# Shaping an Antibody Fv Against a DUF4158 Domain

Target, a DUF4158 domain-containing protein from Cyanophyceae: MVKPPQSTEELVENWTLVPQELERVLRKVGAGQIGFAILLKYFQMMARFPDSNTEIPETVIIYIASQLKSDPSLYSQYNCYCRRY

Starting antibody Fv: VH: DVQLQESGPSLVKPSQTLSLTCSVTGDSIIIDDWSWIRKFPGNRLEYMGYVDLRGSTNYNPSLKSRISITRDTSKNQYYLDLNSVTTEDTATYYCANDDGEYWGQGTLVTVSA VL: DIVLTQSPATLSVTPGNSVSLSCRASQSVSTLLHWYQQKSHESPRLLIKAASTRVSGIPSRFSGSGSGTDFTLSINSVETEDFGMYFCQQLLSDSRTFGGGTKLEIK

This is the structural model for those sequences.
């Protein structure tokens, strides 16, 4: 589980999509936008991918969704579950 | 600038595995999703599947028993393996990023005895 | 599976005139639909993503509209470089089906 951000500054520092990242993310469609964005930023922080959607704090999901002008509940629809092989 | 190039055999015999390579330059493949698409004689396009930035795959259900898409991030390449081919698999094969903005030039693969 | 039916199959037009190309889905795909152009001996070129968003670098004479099952690609004042095949693609299901295409040709 990634540690929840302890401050607004930590949230912004680690989870803000810079212009090039936002451009890549907006090329995706549907739940793919929020899912791709979270995986991209998570990898930048952790040098690995999350094991499940529940590893991502809700505050992070909401922050990413706000940058995309998207519904944060779409993240639950993203195929991030590690049950696929 | 991002460029994609397909490579592999142009002739494959029935029942064999069709194996293709997509070489990507100008960007790292780890930060995007990468797909294969094919065009049959008669101008019909078929989406085959993609590999995502995690290395996880999603395939067209019509192909899922025969297809494998893999990647090698150290070579900046990703691959198509299509098993048990028949003459119906004769097509031009394209690699592309999954958004559809960058495409290779395509490579014609003929399946013939 | 989701079937995309493009009409007409062939559209003959004099350069300078405007045209509309239709793509109809067998079930709703929301706005998850792309439009591609493919000229002879070239790879597909993405024109419109998500039903209506023109891709950077695509001329403003191209526009897309629609949602659900009925989609339209409009080309205002067709230029000679616009002749070729046009395909729609749905992105809702894993098959990501393409339509059969519309050939735009000189009248």
């Amino acid at each position: 589980m990634v540690k929840p951000p302890q401050s607004t500054e930590e949230l912004v520092e680690n989870w803000t999509l810079v212009p090039q990242e936002l451009e890549r993310v907006l090329r995706k469609v549907g739940a793919g936008q929020i899912g791709f964005a979270i995986l991209l930023k998570y990898f930048q922080m952790m040098a690995r991918f999350p094991d499940s959607n529940t590893e991502i704090p809700e505050t992070v999901i909401i922050y990413i969704a706000s940058q995309l002008k998207s519904d944060p509940s779409l993240y639950s629809q993203y195929n991030c579950y590690c049950r696929r092989y | 600038d991002v460029q994609l190039q397909e490579s592999g055999p142009s002739l494959v015999k029935p029942s064999q595995t069709l194996s293709l390579t997509c070489s990507v330059t100008g960007d790292s493949i780890i930060i995007d999703d990468w797909s294969w698409i094919r065009k049959f004689p008669g101008n019909r396009l078929e989406y085959m599947g993609y590999v995502d930035l995690r290395g996880s795959t999603n395939y067209n259900p019509s192909l899922k028993s025969r297809i494998s898409i893999t990647r090698d991030t150290s070579k900046n390449q990703y691959y198509l393996d299509l098993n048990s081919v028949t003459t119906e698999d004769t097509a031009t094969y394209y690699c592309a990023n999954d958004d559809g903005e960058y495409w290779g030039q395509g490579t014609l693969v003929t399946v013939s005895a | 599976d989701i079937v995309l039916t493009q009409s007409p199959a062939t559209l003959s037009v004099t350069p300078g005139n405007s045209v509309s190309l239709s793509c109809r889905a067998s079930q709703s795909v929301s706005t998850l639909l792309h439009w591609y152009q493919q000229k002879s001996h070239e790879s597909p070129r993405l024109l419109i993503k998500a039903a209506s968003t023109r891709v950077s670098g695509i001329p403003s004479r191209f526009s897309g509209s629609g949602s659900g099952t009925d989609f339209t690609l409009s080309i205002n004042s067709v230029e000679t470089e616009d002749f070729g095949m046009y395909f729609c693609q749905q992105l809702l299901s894993d098959s990501r089906t393409f339509g059969g295409g519309t050939k735009l040709e000189i009248k």

The target site has a basic patch, formed by helical Arg24 and Arg27 and loop residue Lys28, and a hydrophobic patch of Phe36, Leu39, Phe43 and Phe49. In the starting design, acidic residues of CDR-H1 and CDR-H3 meet the first, while VH Ile30, Leu53 and Arg54 cover the second.

All structures and outcomes here come from computation, with nothing measured experimentally. Antibody residues are marked VH or VL and numbered sequentially along each chain; unmarked residues belong to the target. Each trial is compared with the template, the best design so far, which carries forward unless replaced.

## Trial 1: VH 27, 54 and 102

Swapping VH aspartate 27 to glycine, arginine 54 to proline and tyrosine 102 to leucine ranks lower. In the template, VH Asp27 forms a salt bridge with Arg24, VH Arg54 lies against Leu39 and Phe49 and hydrogen-bonds to the Cys80 backbone, and VH Tyr102 grazes Arg27. The variant has no reliable pose. Lost charge pairing or a proline-constrained CDR-H2 could be responsible.

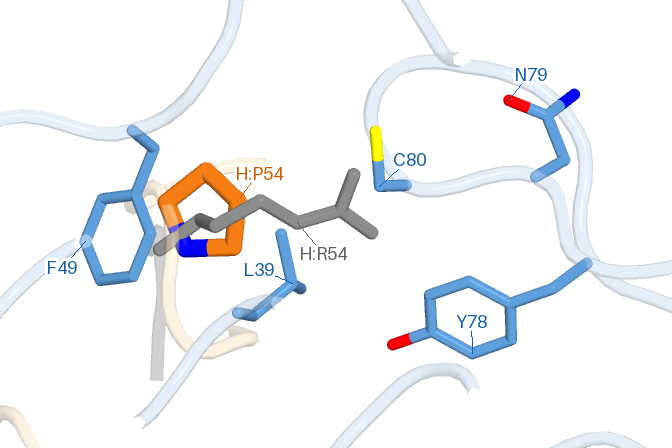
VH arginine 54 to proline near Leu39, Phe49 and Cys80, with the old side chain gray, the new one orange and target residues blue. Each close-up shows one of several predicted models, with close polar atoms joined by dashes; the text counts only contacts that most of the models share.

## Trial 2: VL 32, 49 and 91

VL leucine 32 to phenylalanine, lysine 49 to arginine and leucine 91 to aspartate give a predicted loss. Both leucines originally brush Val29, and the framework lysine hydrogen-bonds to the Leu26 backbone. Added bulk or charge may fit poorly here, but the variant's placement is too uncertain to tell.

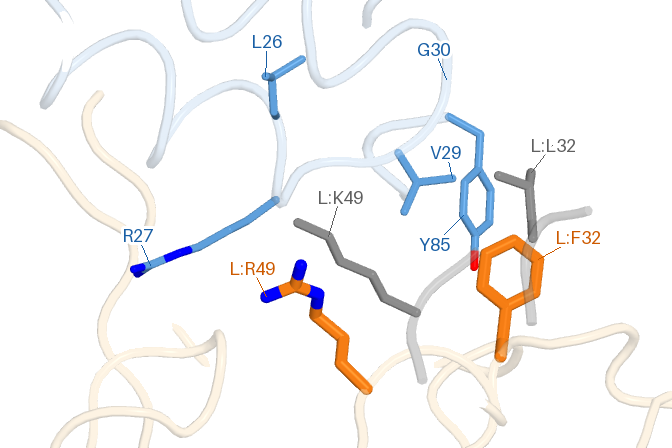
VL lysine 49 to arginine and leucine 32 to phenylalanine, with Leu26, Arg27 and Val29.

## Trial 3: VH 32

VH aspartate 32 to tryptophan is predicted to bind worse. The aspartate pairs with Lys28, and no dependable pose emerges without it. This lone swap suggests that a small acid suits the basic patch better than a bulky neutral ring.

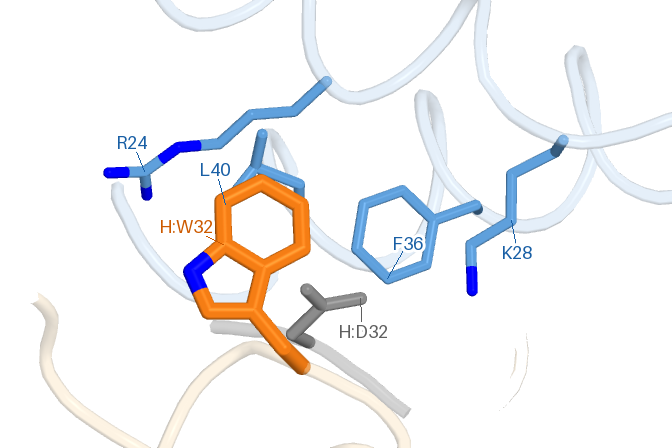
VH aspartate 32 to tryptophan among Arg24, Lys28 and Phe36.

## Trial 4: VH 31 and 53, VL 32

With VH isoleucine 31 to serine, VH leucine 53 to lysine and VL leucine 32 to glycine, the design is inferior by the score. The original side chains touch Arg24, the Phe36–Leu39–Phe49 cluster and, lightly, Val29, respectively. Two swaps remove nonpolar surface and one brings charge to a hydrophobic patch; any might explain why the pose is unresolved.

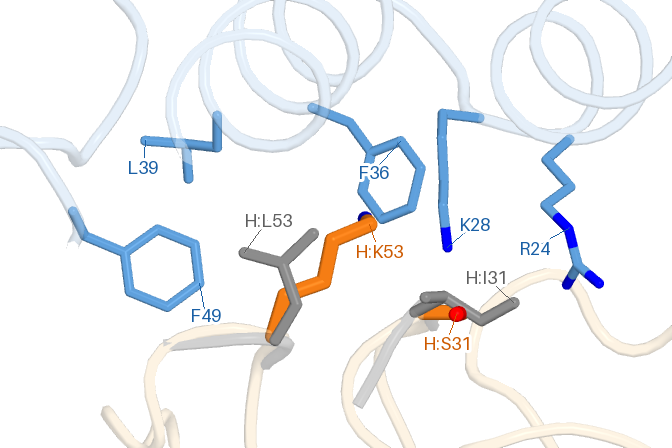
VH leucine 53 to lysine and isoleucine 31 to serine, overlaid on the template's pose near Arg24, Phe36, Leu39 and Phe49.

## Trial 5: VH 30 and 31, VL 91

A lower rank follows VH isoleucine 30 to arginine, VH isoleucine 31 to proline and VL leucine 91 to glycine. The template's isoleucines rest on Phe43 and Arg24, and its leucine just reaches Val29. Proline could distort CDR-H1, though without a trustworthy pose no swap can be singled out.

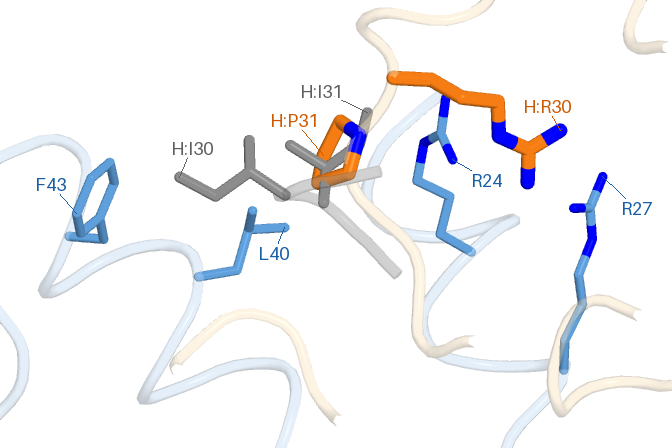
VH isoleucine 31 to proline and isoleucine 30 to arginine, superimposed on the template's pose beside Arg24 and Phe43.

## Trial 6: VH 58

VH asparagine 58 to isoleucine leaves the rank essentially unchanged. Neither side chain keeps contact with the target, so the added hydrophobic surface apparently has nothing to cover.

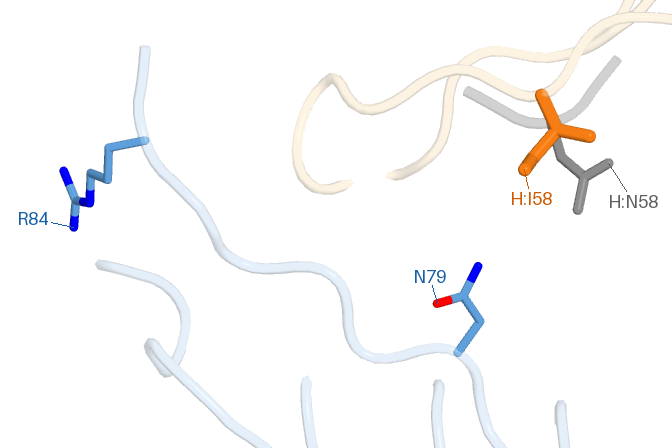
VH asparagine 58 to isoleucine, shown with Asn79 and Arg84.

## Trial 7: VH 58

VH asparagine 58 to methionine is about level with the template. The longer chain also finds no lasting partner. Elsewhere VL Lys49 settles against Arg27, without evident benefit.

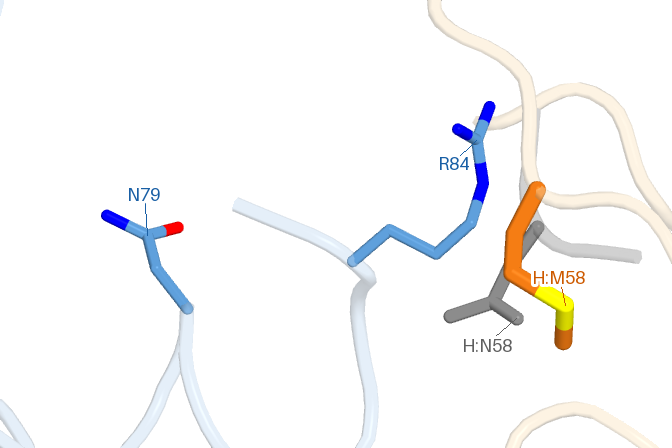
VH asparagine 58 to methionine, shown with Asn79 and Arg84.

## Trial 8: VH 99 and 101, VL 91

VH aspartate 99 to phenylalanine, VH glutamate 101 to aspartate and VL leucine 91 to alanine together rank lower. In the template, these CDR-H3 acids form salt bridges with Lys28 and Arg27, respectively, and the leucine skims Val29. The variant cannot be placed reliably, perhaps because one acid is removed and the other shortened.

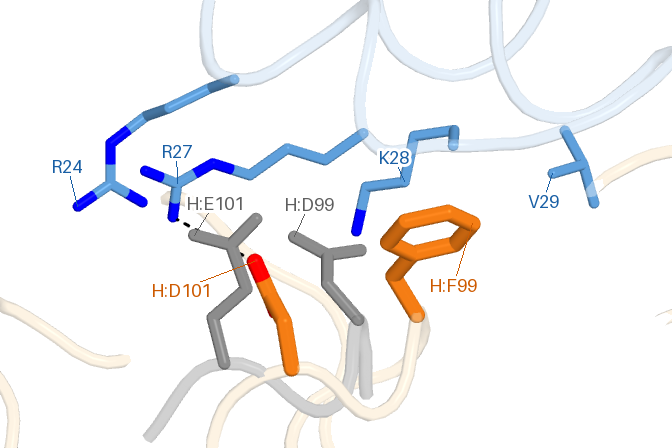
VH aspartate 99 to phenylalanine and glutamate 101 to aspartate, near Arg27 and Lys28.

## Trial 9: VH 28, 31 and 53

VH serine 28 to aspartate, isoleucine 31 to tyrosine and leucine 53 to isoleucine produce a predicted gain and become the template. VH Tyr31 keeps the packing on Arg24, adds a backbone hydrogen bond to it and reaches Leu40. VH Ile53 retains Phe36, Leu39 and Phe49, while VH 28 has no stable contact in either form. VL Ala50 gains Val29 as VH Ile30 leaves Phe43. The tyrosine's reach is a plausible contributor, but its effect is not isolated.

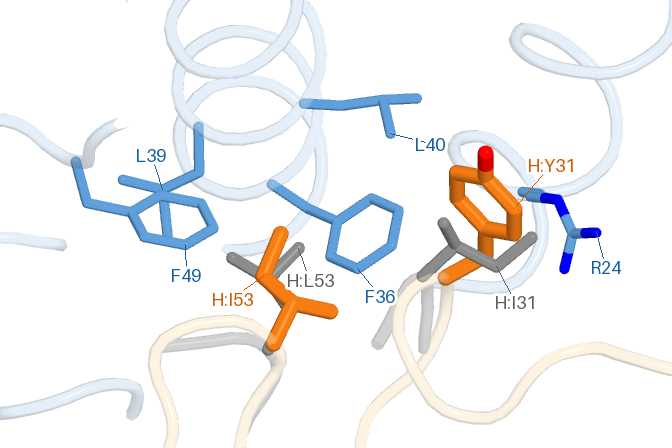
VH leucine 53 to isoleucine and isoleucine 31 to tyrosine, with Arg24, Phe36, Leu39, Leu40 and Phe49.

## Trial 10: VH 31 and 58, VL 32

The combination of VH tyrosine 31 to arginine, VH asparagine 58 to aspartate and VL leucine 32 to phenylalanine is inferior by the score. VH Arg31 preserves the contacts with Arg24 but loses Leu40, and puts like charges together. VH Asp58 grazes Tyr81, VL Phe32 adds Gly30 to its Val29 contact, and VL Ala50 loses Val29. The marginal new contacts seemingly fail to offset the losses.

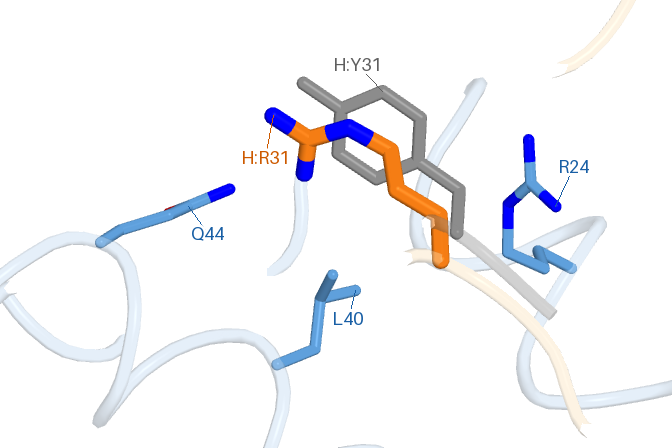
VH tyrosine 31 to arginine beside Arg24 and Leu40.

## Trial 11: VH 31 and 54, VL 92

Swapping VH tyrosine 31 to glutamate, VH arginine 54 to tryptophan and VL leucine 92 to alanine brings a large predicted loss. No credible pose remains. The VL leucine has no persistent target contact, so suspicion falls on the VH swaps: glutamate replaces a ring that touches Leu40, and rigid tryptophan replaces a flexible chain lying on Leu39 and Phe49.

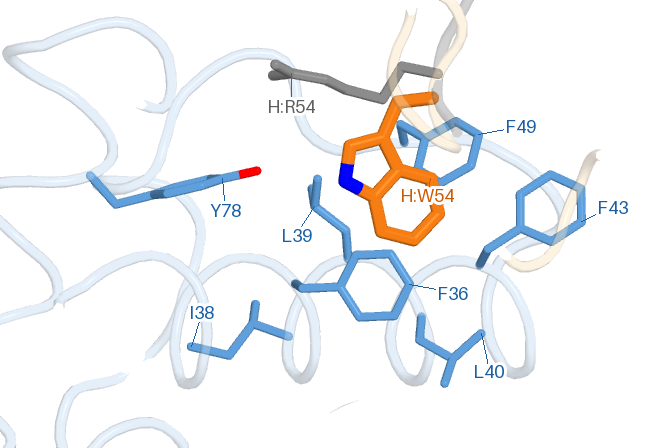
VH arginine 54 to tryptophan, laid onto the template's pose near Leu39 and Phe49.

## Trial 12: VH 97

VH asparagine 97 to tyrosine is predicted to bind better and is carried forward. Asparagine hardly reaches Arg27, whereas tyrosine packs against it, as aromatic rings often do with arginine. Other contacts rearrange: VH Asp32 gains packing and a salt bridge with Arg24, and VH Ile53 reaches Leu40. VH Tyr31 lets go of Arg24, and VH Asp33 loses its bridge to Lys28. The benefit belongs to this one swap, though it may act partly through these adjustments.

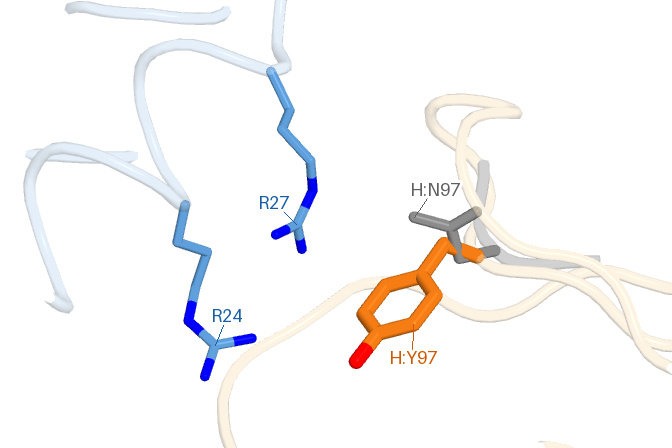
VH asparagine 97 to tyrosine, with Arg24 and Arg27.

## Trial 13: VH 54

VH arginine 54 to phenylalanine ranks far lower. Arginine lies against Phe49 in the template, yet an aromatic replacement yields no convincing pose. Proline and tryptophan also appear in losing variants, suggesting that this position needs arginine's length, flexibility or polar tip.

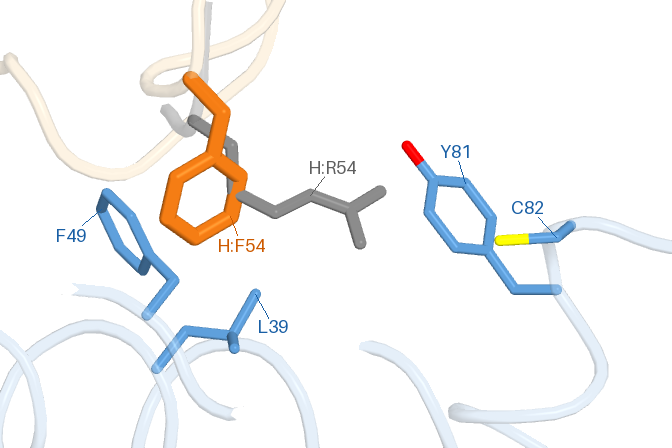
VH arginine 54 to phenylalanine, overlaid on the template's pose near Leu39, Phe49 and Cys82.

## Trial 14: VL 32

For VL leucine 32 to asparagine, the predicted loss is large. Neither residue holds a steady target contact in this comparison, so the contacts offer no explanation.

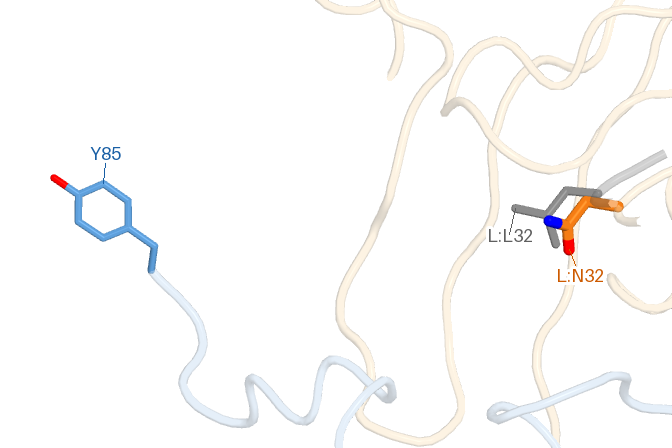
VL leucine 32 to asparagine, shown with Tyr85.

## Trial 15: VH 99

VH aspartate 99 to tyrosine is far inferior by the score. The aspartate bridges Arg27 and Lys28; tyrosine merely rests on Lys28, and the pose shifts. VH Tyr97 gains a hydrogen bond and VH Asp98 a salt bridge to Arg27, and VH Tyr31 returns to Arg24. Meanwhile, packing is lost between VH Asp32 and Arg24, VH Tyr102 and Arg27, and VL Lys49 and Val29. Consistent with trial 8, the acid appears to anchor CDR-H3.

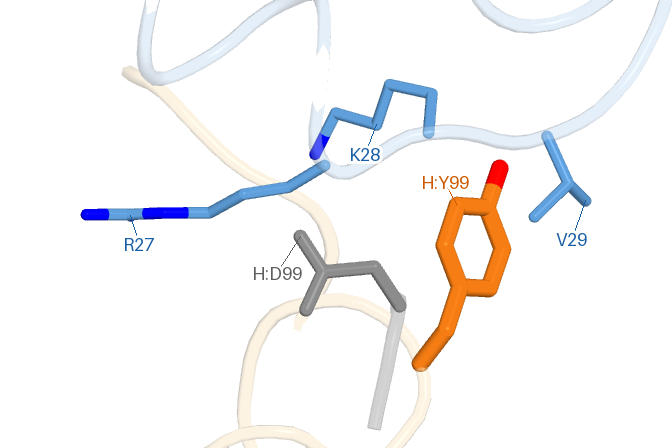
VH aspartate 99 to tyrosine beside Arg27, Lys28 and Val29.

## Trial 16: VH 30, 56 and 101

VH isoleucine 30 to arginine, serine 56 to isoleucine and glutamate 101 to phenylalanine rank higher, giving a new template. VH 30 stays off the target, and VH Ile56 newly brushes Cys82. By this stage VH Glu101 only packs on Arg27, so phenylalanine can take over without sacrificing a salt bridge. VH Tyr31 gains Phe43, VL Leu32 regains Val29 and VL Lys49 hydrogen-bonds to the Lys28 backbone, while VH Tyr102 leaves Arg27. The credit cannot be divided among the swaps.

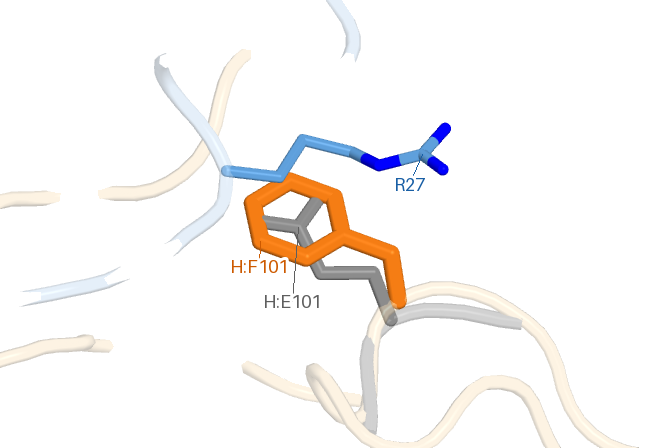
VH glutamate 101 to phenylalanine against Arg27.

## What the target wants from a binder

The best design combines the swaps of trials 9, 12 and 16. It ranks far higher than the start and has a confidently predicted interface.

Final sequence: VH: DVQLQESGPSLVKPSQTLSLTCSVTGDDIRYDDWSWIRKFPGNRLEYMGYVDIRGITNYNPSLKSRISITRDTSKNQYYLDLNSVTTEDTATYYCAYDDGFYWGQGTLVTVSA VL: DIVLTQSPATLSVTPGNSVSLSCRASQSVSTLLHWYQQKSHESPRLLIKAASTRVSGIPSRFSGSGSGTDFTLSINSVETEDFGMYFCQQLLSDSRTFGGGTKLEIK

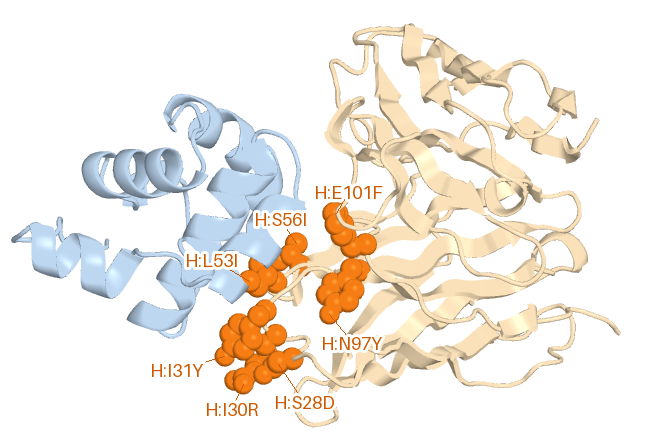
The final complex, with the target pale blue, the binder pale orange and side chains that differ from the start as orange spheres.

At the basic patch, the predictions favor acids flanked by rings. VH Asp32 and Asp99 pair with Arg27 and Lys28, while VH Asp27 and Asp32 pair with Arg24. VH Tyr97 packs on Arg27, as does VH Phe101, although only the tyrosine is tested alone.

At the hydrophobic patch, they favor VH Tyr31 over Leu40 and Phe43, an aliphatic side chain at VH 53, and VH Arg54 along Leu39, Phe49 and Cys82. On the light chain, VL Leu32, Lys49 and Ala50 surround Val29, with the lysine hydrogen-bonding to the target backbone.

The clearest swaps to avoid are aromatics at VH 32, 54 or 99 and asparagine at VL 32. Charge at VH 31 or 53 also looks unfavorable, though only in combination with other swaps, and hydrophobic residues at VH 58 bring no predicted gain.